# Reading a minibinder interface, one variant at a time

How does a small helical protein grip a surface that mixes hydrophobic side chains, acidic groups and exposed loop backbone? Nonpolar groups need a partner of matching shape, while polar groups that give up water need something in return. This is the problem posed by our target, an antitoxin VbhA domain-containing protein from Corynebacterium.

Target sequence: MKLKVRRFTNAELRARQRDLRAKLTESLGVALPSDDVLKELAWSGGFTYEQRDIYDELRRVESLLGER

Starting minibinder, 78 residues: SRRALIRELARERAAVLREAVGRGLGPNQIAILAVVLMLDVIRENPGLDSEPIRRAFRRVIRRQVRRARRAARRRRRR

Modelled complex:
Amino acid sequence: MKLKVRRFTNAELRARQRDLRAKLTESLGVALPSDDVLKELAWSGGFTYEQRDIYDELRRVESLLGER
Amino acid sequence: SRRALIRELARERAAVLREAVGRGLGPNQIAILAVVLMLDVIRENPGLDSEPIRRAFRRVIRRQVRRARRAARRRRRR
């Protein structure tokens, strides 16, 4: 199966960022902690596989926005 | 020595986490709390290299999250 690649606008990336942050918050079941805490959770293995997948995509989106 | 201090700081926080597991905090809450405690230790001890602190806490986090997961499973069976 072949997928077309297209460029995302900054507005689309920010909408995706907000969605991913909301999904991670829902998966954690508590208010989303600071970015420093999230980074350390990833390094320490504190995320479930689902949470780590969401977090990794969030990092990718933030890299594309130039924020990280 | 600095290694002995780091071990003591990690042990003190492991006891806090162990109690939190006993009070029924879930594995996600325990993981977050453990990282917050680690970052507090790093901030409160600026003369210490943070990498050994992170390594010590990694073991604490893994153990206490596993304990919290076991406790959560027991609650579902009852």
């Amino acid at each position: 199966m072949k997928l077309k690649v297209r460029r995302f606008t900054n507005a689309e990336l920010r909408a995706r960022q907000r969605d991913l942050r909301a999904k991670l918050t829902e998966s954690l079941g508590v208010a989303l902690p600071s970015d420093d805490v999230l980074k350390e959770l990833a390094w320490s293995g504190g995320f479930t596989y689902e949470q780590r997948d969401i977090y990794d995509e969030l990092r990718r989106v933030e890299s594309l926005l130039g924020e990280r | 020595s600095r290694r002995a201090l780091i071990r003591e700081l990690a042990r003190e926080r492991a006891a806090v986490l162990r109690e939190a597991v006993g009070r029924g905090l879930g594995p996600n809450q325990i993981a977050i709390l453990a990282v917050v405690l680690m970052l507090d230790v790093i901030r409160e001890n600026p003369g210490l290299d943070s990498e050994p602190i992170r390594r010590a806490f990694r073991r604490v986090i893994r153990r206490q999250v596993r304990r919290a997961r076991r406790a959560a499973r027991r609650r579902r069976r009852r």

None of these binders has been made or assayed; every structure and binding outcome is a prediction.

The binder faces the target with helices 2 and 3. All mutations are in the binder, and each variant is compared with its parent, the best design so far.

## N28Y and R54H

Q: Binder N28 hydrogen-bonds to target Q51 and the L28 backbone, while binder R54 pairs with target E40 and rests against W43. Is N28Y with R54H predicted to be affinity-enhancing, affinity-reducing or neutral?

A: Strongly affinity-reducing, by prediction. No reliable bound arrangement emerges. Tyrosine may be too large for asparagine's place, and histidine is shorter than arginine and mostly uncharged, so either could be responsible.

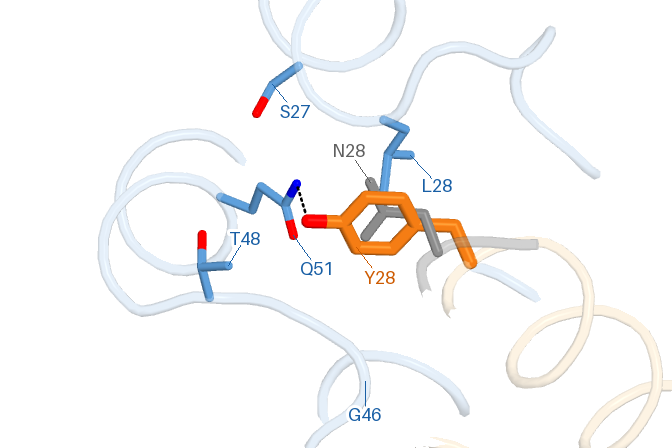
N28Y, with the old side chain in gray, the new one in orange, and target S27, L28, G46, T48 and Q51 in blue. Throughout, dashed lines are the polar contacts of just the one model drawn; only those that persist from model to model count as bonds in the text.

## A31I

Q: Binder A31 sits against G46 in a target loop. Is it correct to say that A31I outperforms the parent in predicted binding?

A: Incorrect; it underperforms badly, and its placement on the target becomes uncertain. Glycine lets a neighbouring helix come very close, probably leaving no room for isoleucine.

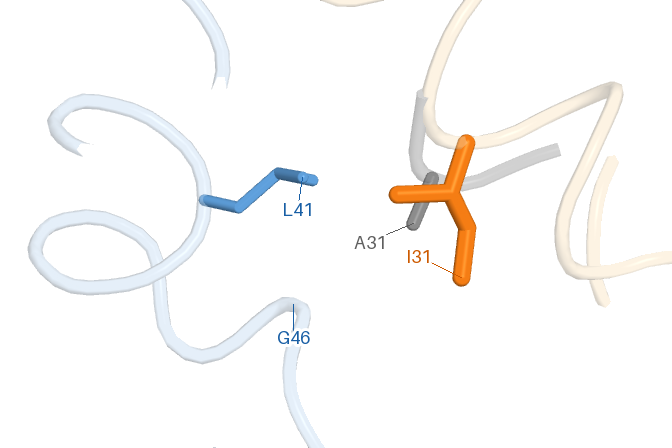
A31I beside target L41 and G46.

## N28F

Q: Binder N28 lies against target L28 and hydrogen-bonds to its backbone and to Q51. Would ordering N28F be expected to give me a better binder?

A: No, a far worse one is predicted, with no dependable complex to inspect. Phenylalanine adds bulk and cannot replace the amide's hydrogen bonds, which likely explains the loss.

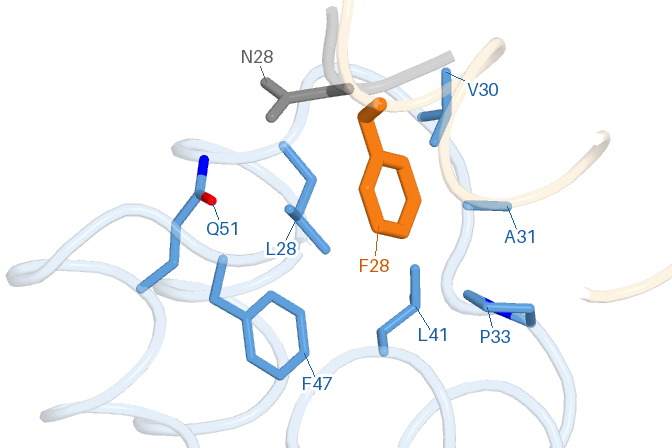
N28F among target L28, V30, A31, P33, L41, F47 and Q51.

## A31V and I32Y

Q: Binder A31 and I32 meet target G46 and P33, respectively. Would A31V with I32Y be a step backward?

A: Yes, predicted binding worsens sharply. The binder finds no convincing position. Both side chains grow and may crowd the target's loops, but their effects cannot be separated.

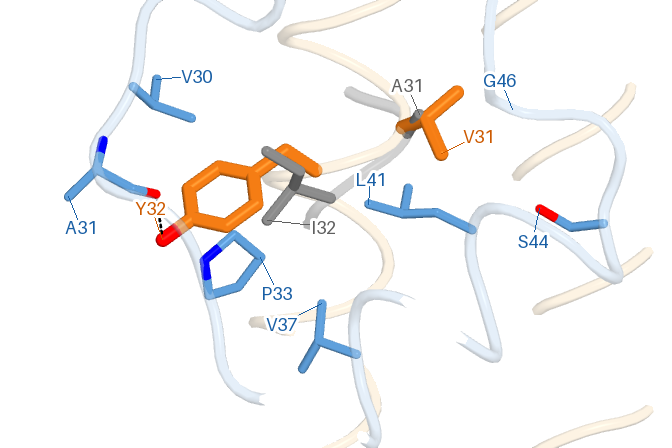
A31V and I32Y with target V30, A31, P33, V37, L41, S44 and G46.

## M38R and R54H

Q: Binder M38 leans on target E40, the salt-bridge partner of binder R54. Is the variant with M38R and R54H worse at binding than the parent?

A: Yes, it is predicted to be far worse, and its contacts are too uncertain to read. If histidine gives up the salt bridge, arginine at 38 apparently cannot compensate, and it may do harm itself.

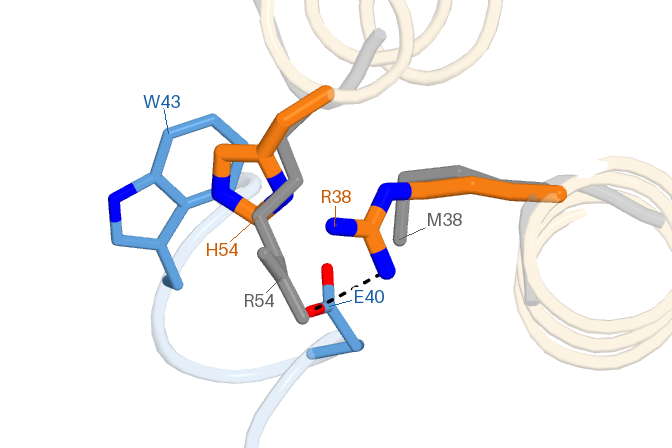
M38R and R54H near target E40 and W43.

## V35R

Q: Binder V35 nestles among target V37, E40 and L41. Should we classify V35R as enhancing, reducing or neutral for predicted affinity?

A: Reducing, by a large margin. No trustworthy binding mode appears. Although target E40 offers an opposite charge, a long, charged side chain probably cannot fit this largely hydrophobic space.

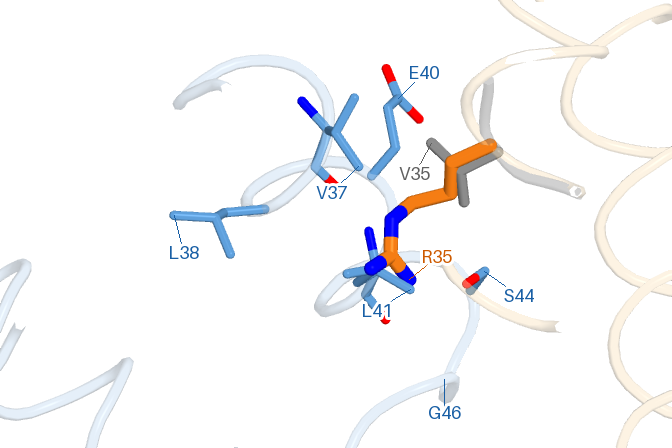
V35R laid onto the parent's pose, with target V37, L38, E40, L41, S44 and G46.

## L39F

Q: Binder L39 contacts target V37 and E40. Is it correct to expect L39F to outperform the parent?

A: Incorrect; modelled binding is weaker. The ring meets target D36 and V37, and binder R54 loses its packing against target E40. The larger side chain may disturb the fit around that glutamate.

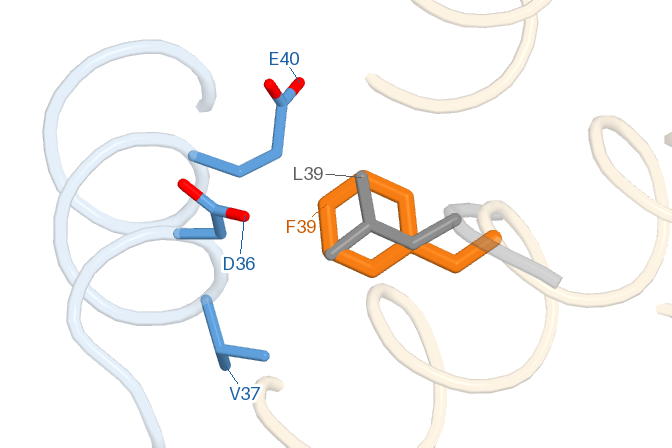
L39F alongside target D36, V37 and E40.

## Q29R and R62Q

Q: Binder Q29 only grazes target V30, and binder R62, on helix 3, has no lasting partner. Would ordering Q29R with R62Q give me a better binder?

A: Yes, a better one is predicted, and it becomes the parent. Binder R29 now lies against target V30, while binder Q62 brushes target S44. Arginine's long aliphatic stem may cover the valine better, though neither mutation can be credited alone.

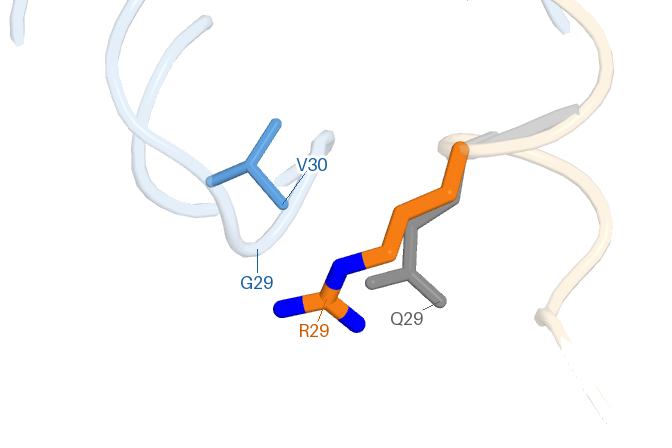
Q29R next to target G29 and V30.

## A31G

Q: The methyl group of binder A31 rests on target G46. Would A31G be a step backward?

A: Yes, computed binding worsens greatly. Glycine loses that contact and only skims target L41; it may also loosen helix 2. Given the results with larger residues, alanine seems to fill a very small space without overfilling it.

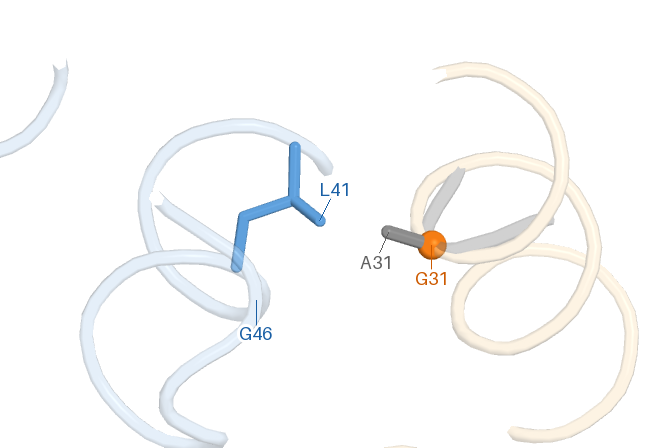
A31G with target L41 and G46.

## S50R

Q: Binder S50, on helix 3, makes no persistent contact with the target. Is the S50R variant worse at binding than the parent?

A: No, it is predicted to be better, and S50R is carried forward with Q29R and R62Q. Binder R50 forms a salt bridge with target E40, which binder L39 and R54 cease to pack against, although R54 keeps its own salt bridge. Arginine's reach and charge apparently outweigh the lost packing.

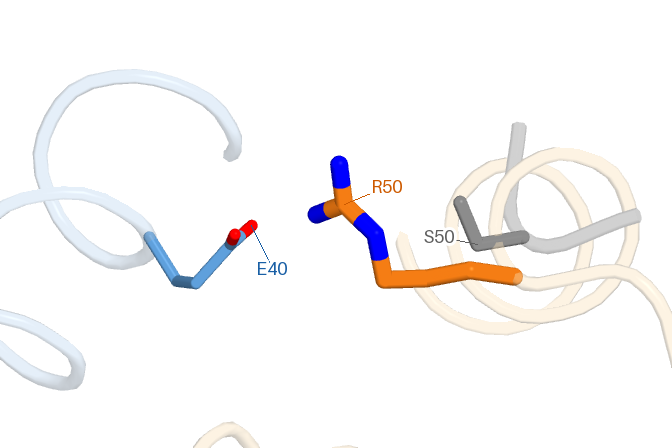
S50R and target E40.

## N28T

Q: In this parent, binder N28 hydrogen-bonds to target Q51 and the backbone of S27 and L28. Is N28T affinity-enhancing, affinity-reducing or neutral?

A: Affinity-reducing, as modelled. Threonine still touches target L28, but the hydrogen bonds vanish. Elsewhere, binder I32 gains contact with target L41, and binder R58 bonds to the target's W43 backbone, without making up the loss. Polarity alone seems insufficient without the amide's reach and geometry.

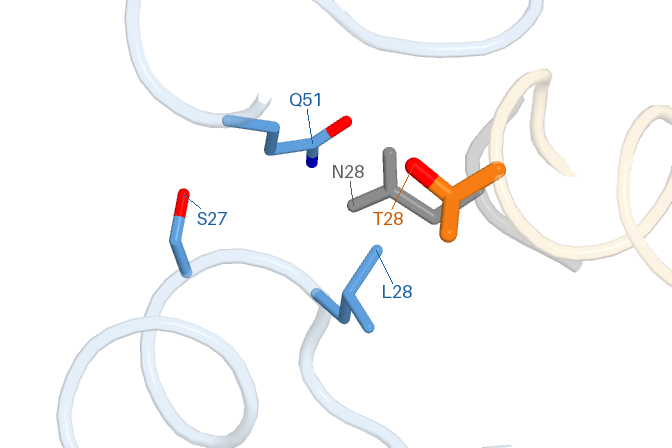
N28T beside target S27, L28 and Q51.

## G22R and R54K

Q: Binder G22, in helix 1, has no regular target partner, whereas binder R54 engages target E40 and W43. Is it correct to say that G22R with R54K outperforms the parent?

A: Incorrect; predicted binding falls far below the parent's. R22 gains no stable contact, and K54 keeps the salt bridge and touches both target residues. The contacts do not explain the drop; replacing glycine might strain the binder's own fold.

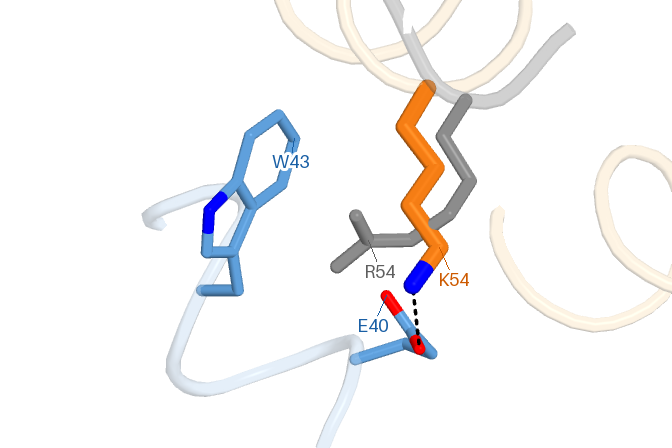
R54K with target E40 and W43.

## R18P and R54K

Q: Binder R18, also in helix 1, has no sustained hold on the target, while binder R54 meets target E40 and W43. Would ordering R18P with R54K give me a better binder?

A: No, a worse one is expected. P18 stays out of the interface, and K54 holds target E40 but loses W43. Proline may distort the helix, though lysine could account for the decline by itself.

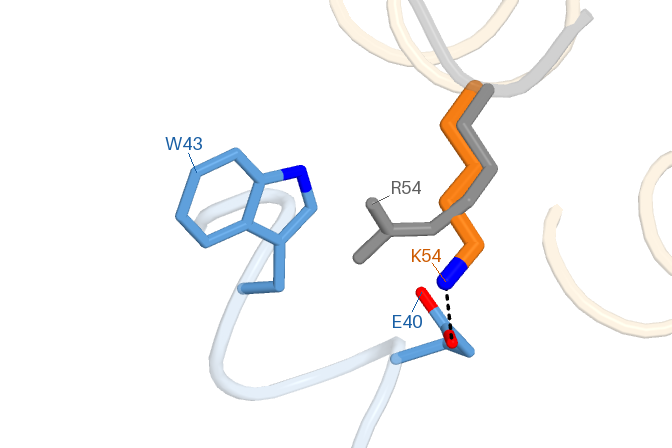
R54K near target E40 and W43.

## R54K and R55E

Q: Binder R54 pairs with target E40 and lies on W43, which binder R55 touches only lightly. Would R54K with R55E be a step backward?

A: Yes, predicted binding worsens. K54 retains only the salt bridge, and E55 makes no consistent contact. Uncovering the tryptophan or adding negative charge near an acidic site could each contribute.

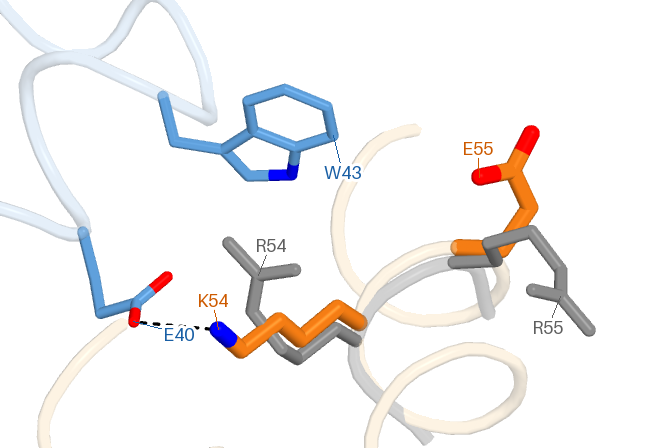
R54K and R55E beside target E40 and W43.

## R54K

Q: Binder R54 offers its charge to target E40 and its surface to W43. Is the variant with R54K alone worse at binding than the parent?

A: Yes, it is computed to be worse. Lysine contacts both residues and preserves the salt bridge, so no lost partner explains this. Arginine's flat guanidinium group may suit the carboxylate and the aromatic ring better.

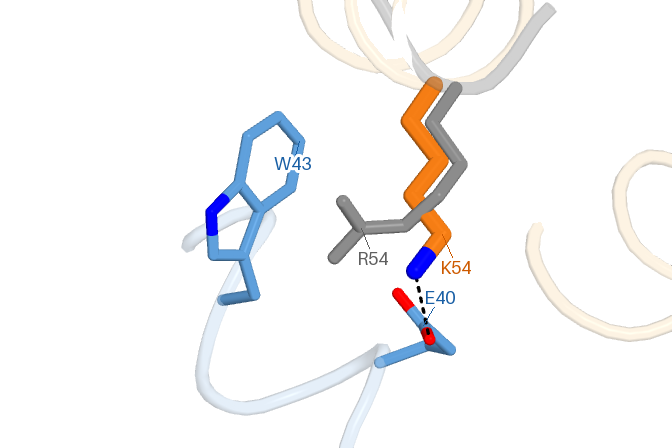
R54K alongside target E40 and W43.

## V35I

Q: Binder V35 fits against target V37, E40 and L41. How should we classify V35I: affinity-enhancing, affinity-reducing or neutral?

A: Predicted affinity is greatly reduced. Isoleucine keeps the same neighbours, but binder Q62 loses the hydrogen bond it makes in this parent to the target's S44 backbone. The extra carbon may wedge the helices apart enough to affect a distant contact.

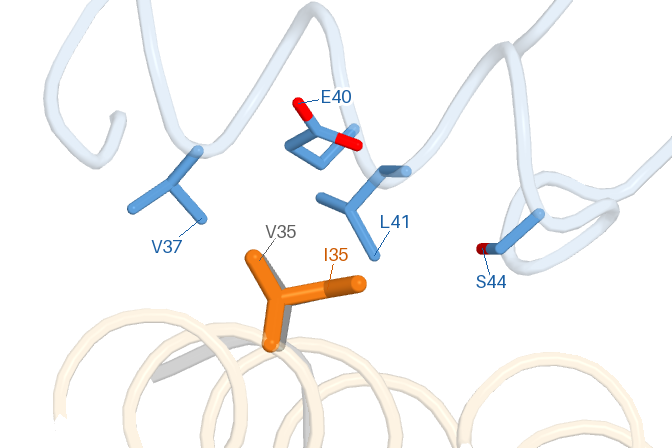
V35I among target V37, E40, L41 and S44.

## D40T and R54K

Q: Binder D40, on helix 2, has no settled target contact, while binder R54 holds target E40 and W43. Is it correct to say that D40T with R54K outperforms the parent?

A: Incorrect; predicted performance is about on par, and the parent stays. T40 finds no partner, and K54 keeps both contacts, including the salt bridge. Since R54K alone is unfavorable, D40T may compensate, perhaps by removing negative charge, but the contacts do not show how.

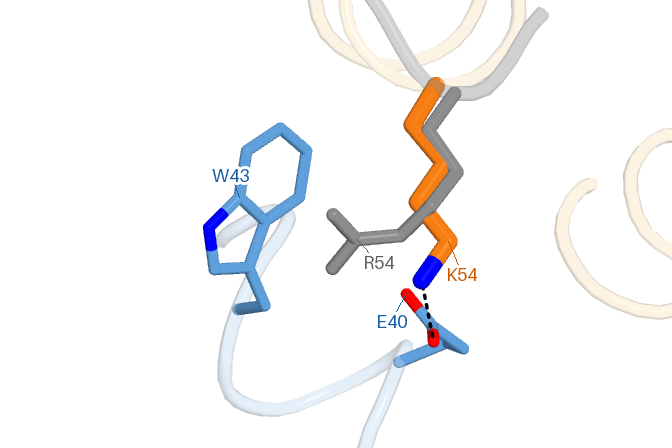
R54K next to target E40 and W43.

## What this target wants

The best design carries Q29R, S50R and R62Q. It is predicted to bind far better than the starting design, with a confidently modelled interface.

Final sequence: SRRALIRELARERAAVLREAVGRGLGPNRIAILAVVLMLDVIRENPGLDREPIRRAFRRVIQRQVRRARRAARRRRRR

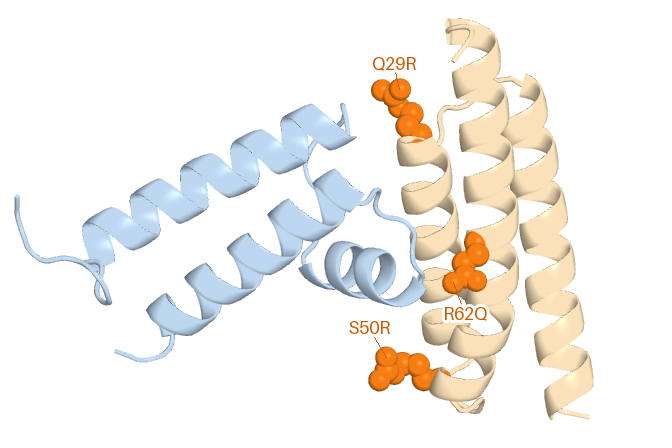
The whole final complex, with the target in pale blue, the binder in pale orange, and side chains that differ from the start as orange spheres.

On binder helix 2, the predictions favor a precise fit: asparagine at 28 for target Q51 and the S27 and L28 backbone, alanine at 31 against target G46, and valine at 35 among target V37, E40 and L41. Around them, binder R29, I32, M38 and L39 cover target V30, P33, E40 and V37, respectively.

On helix 3, they favor mostly long, polar side chains. Binder R50 and R54 pair with target E40, and binder R54 and R58 lie against target W43. Binder R58 and I61 touch target S44, whose backbone hydrogen-bonds to binder Q62.

The predictions argue against an aromatic ring or threonine at binder position 28, growing or shrinking 31, enlarging 35, and phenylalanine at 39. Even conservative swaps deserve caution: lysine at 54 on its own and isoleucine at 35 keep their target partners yet lower predicted binding.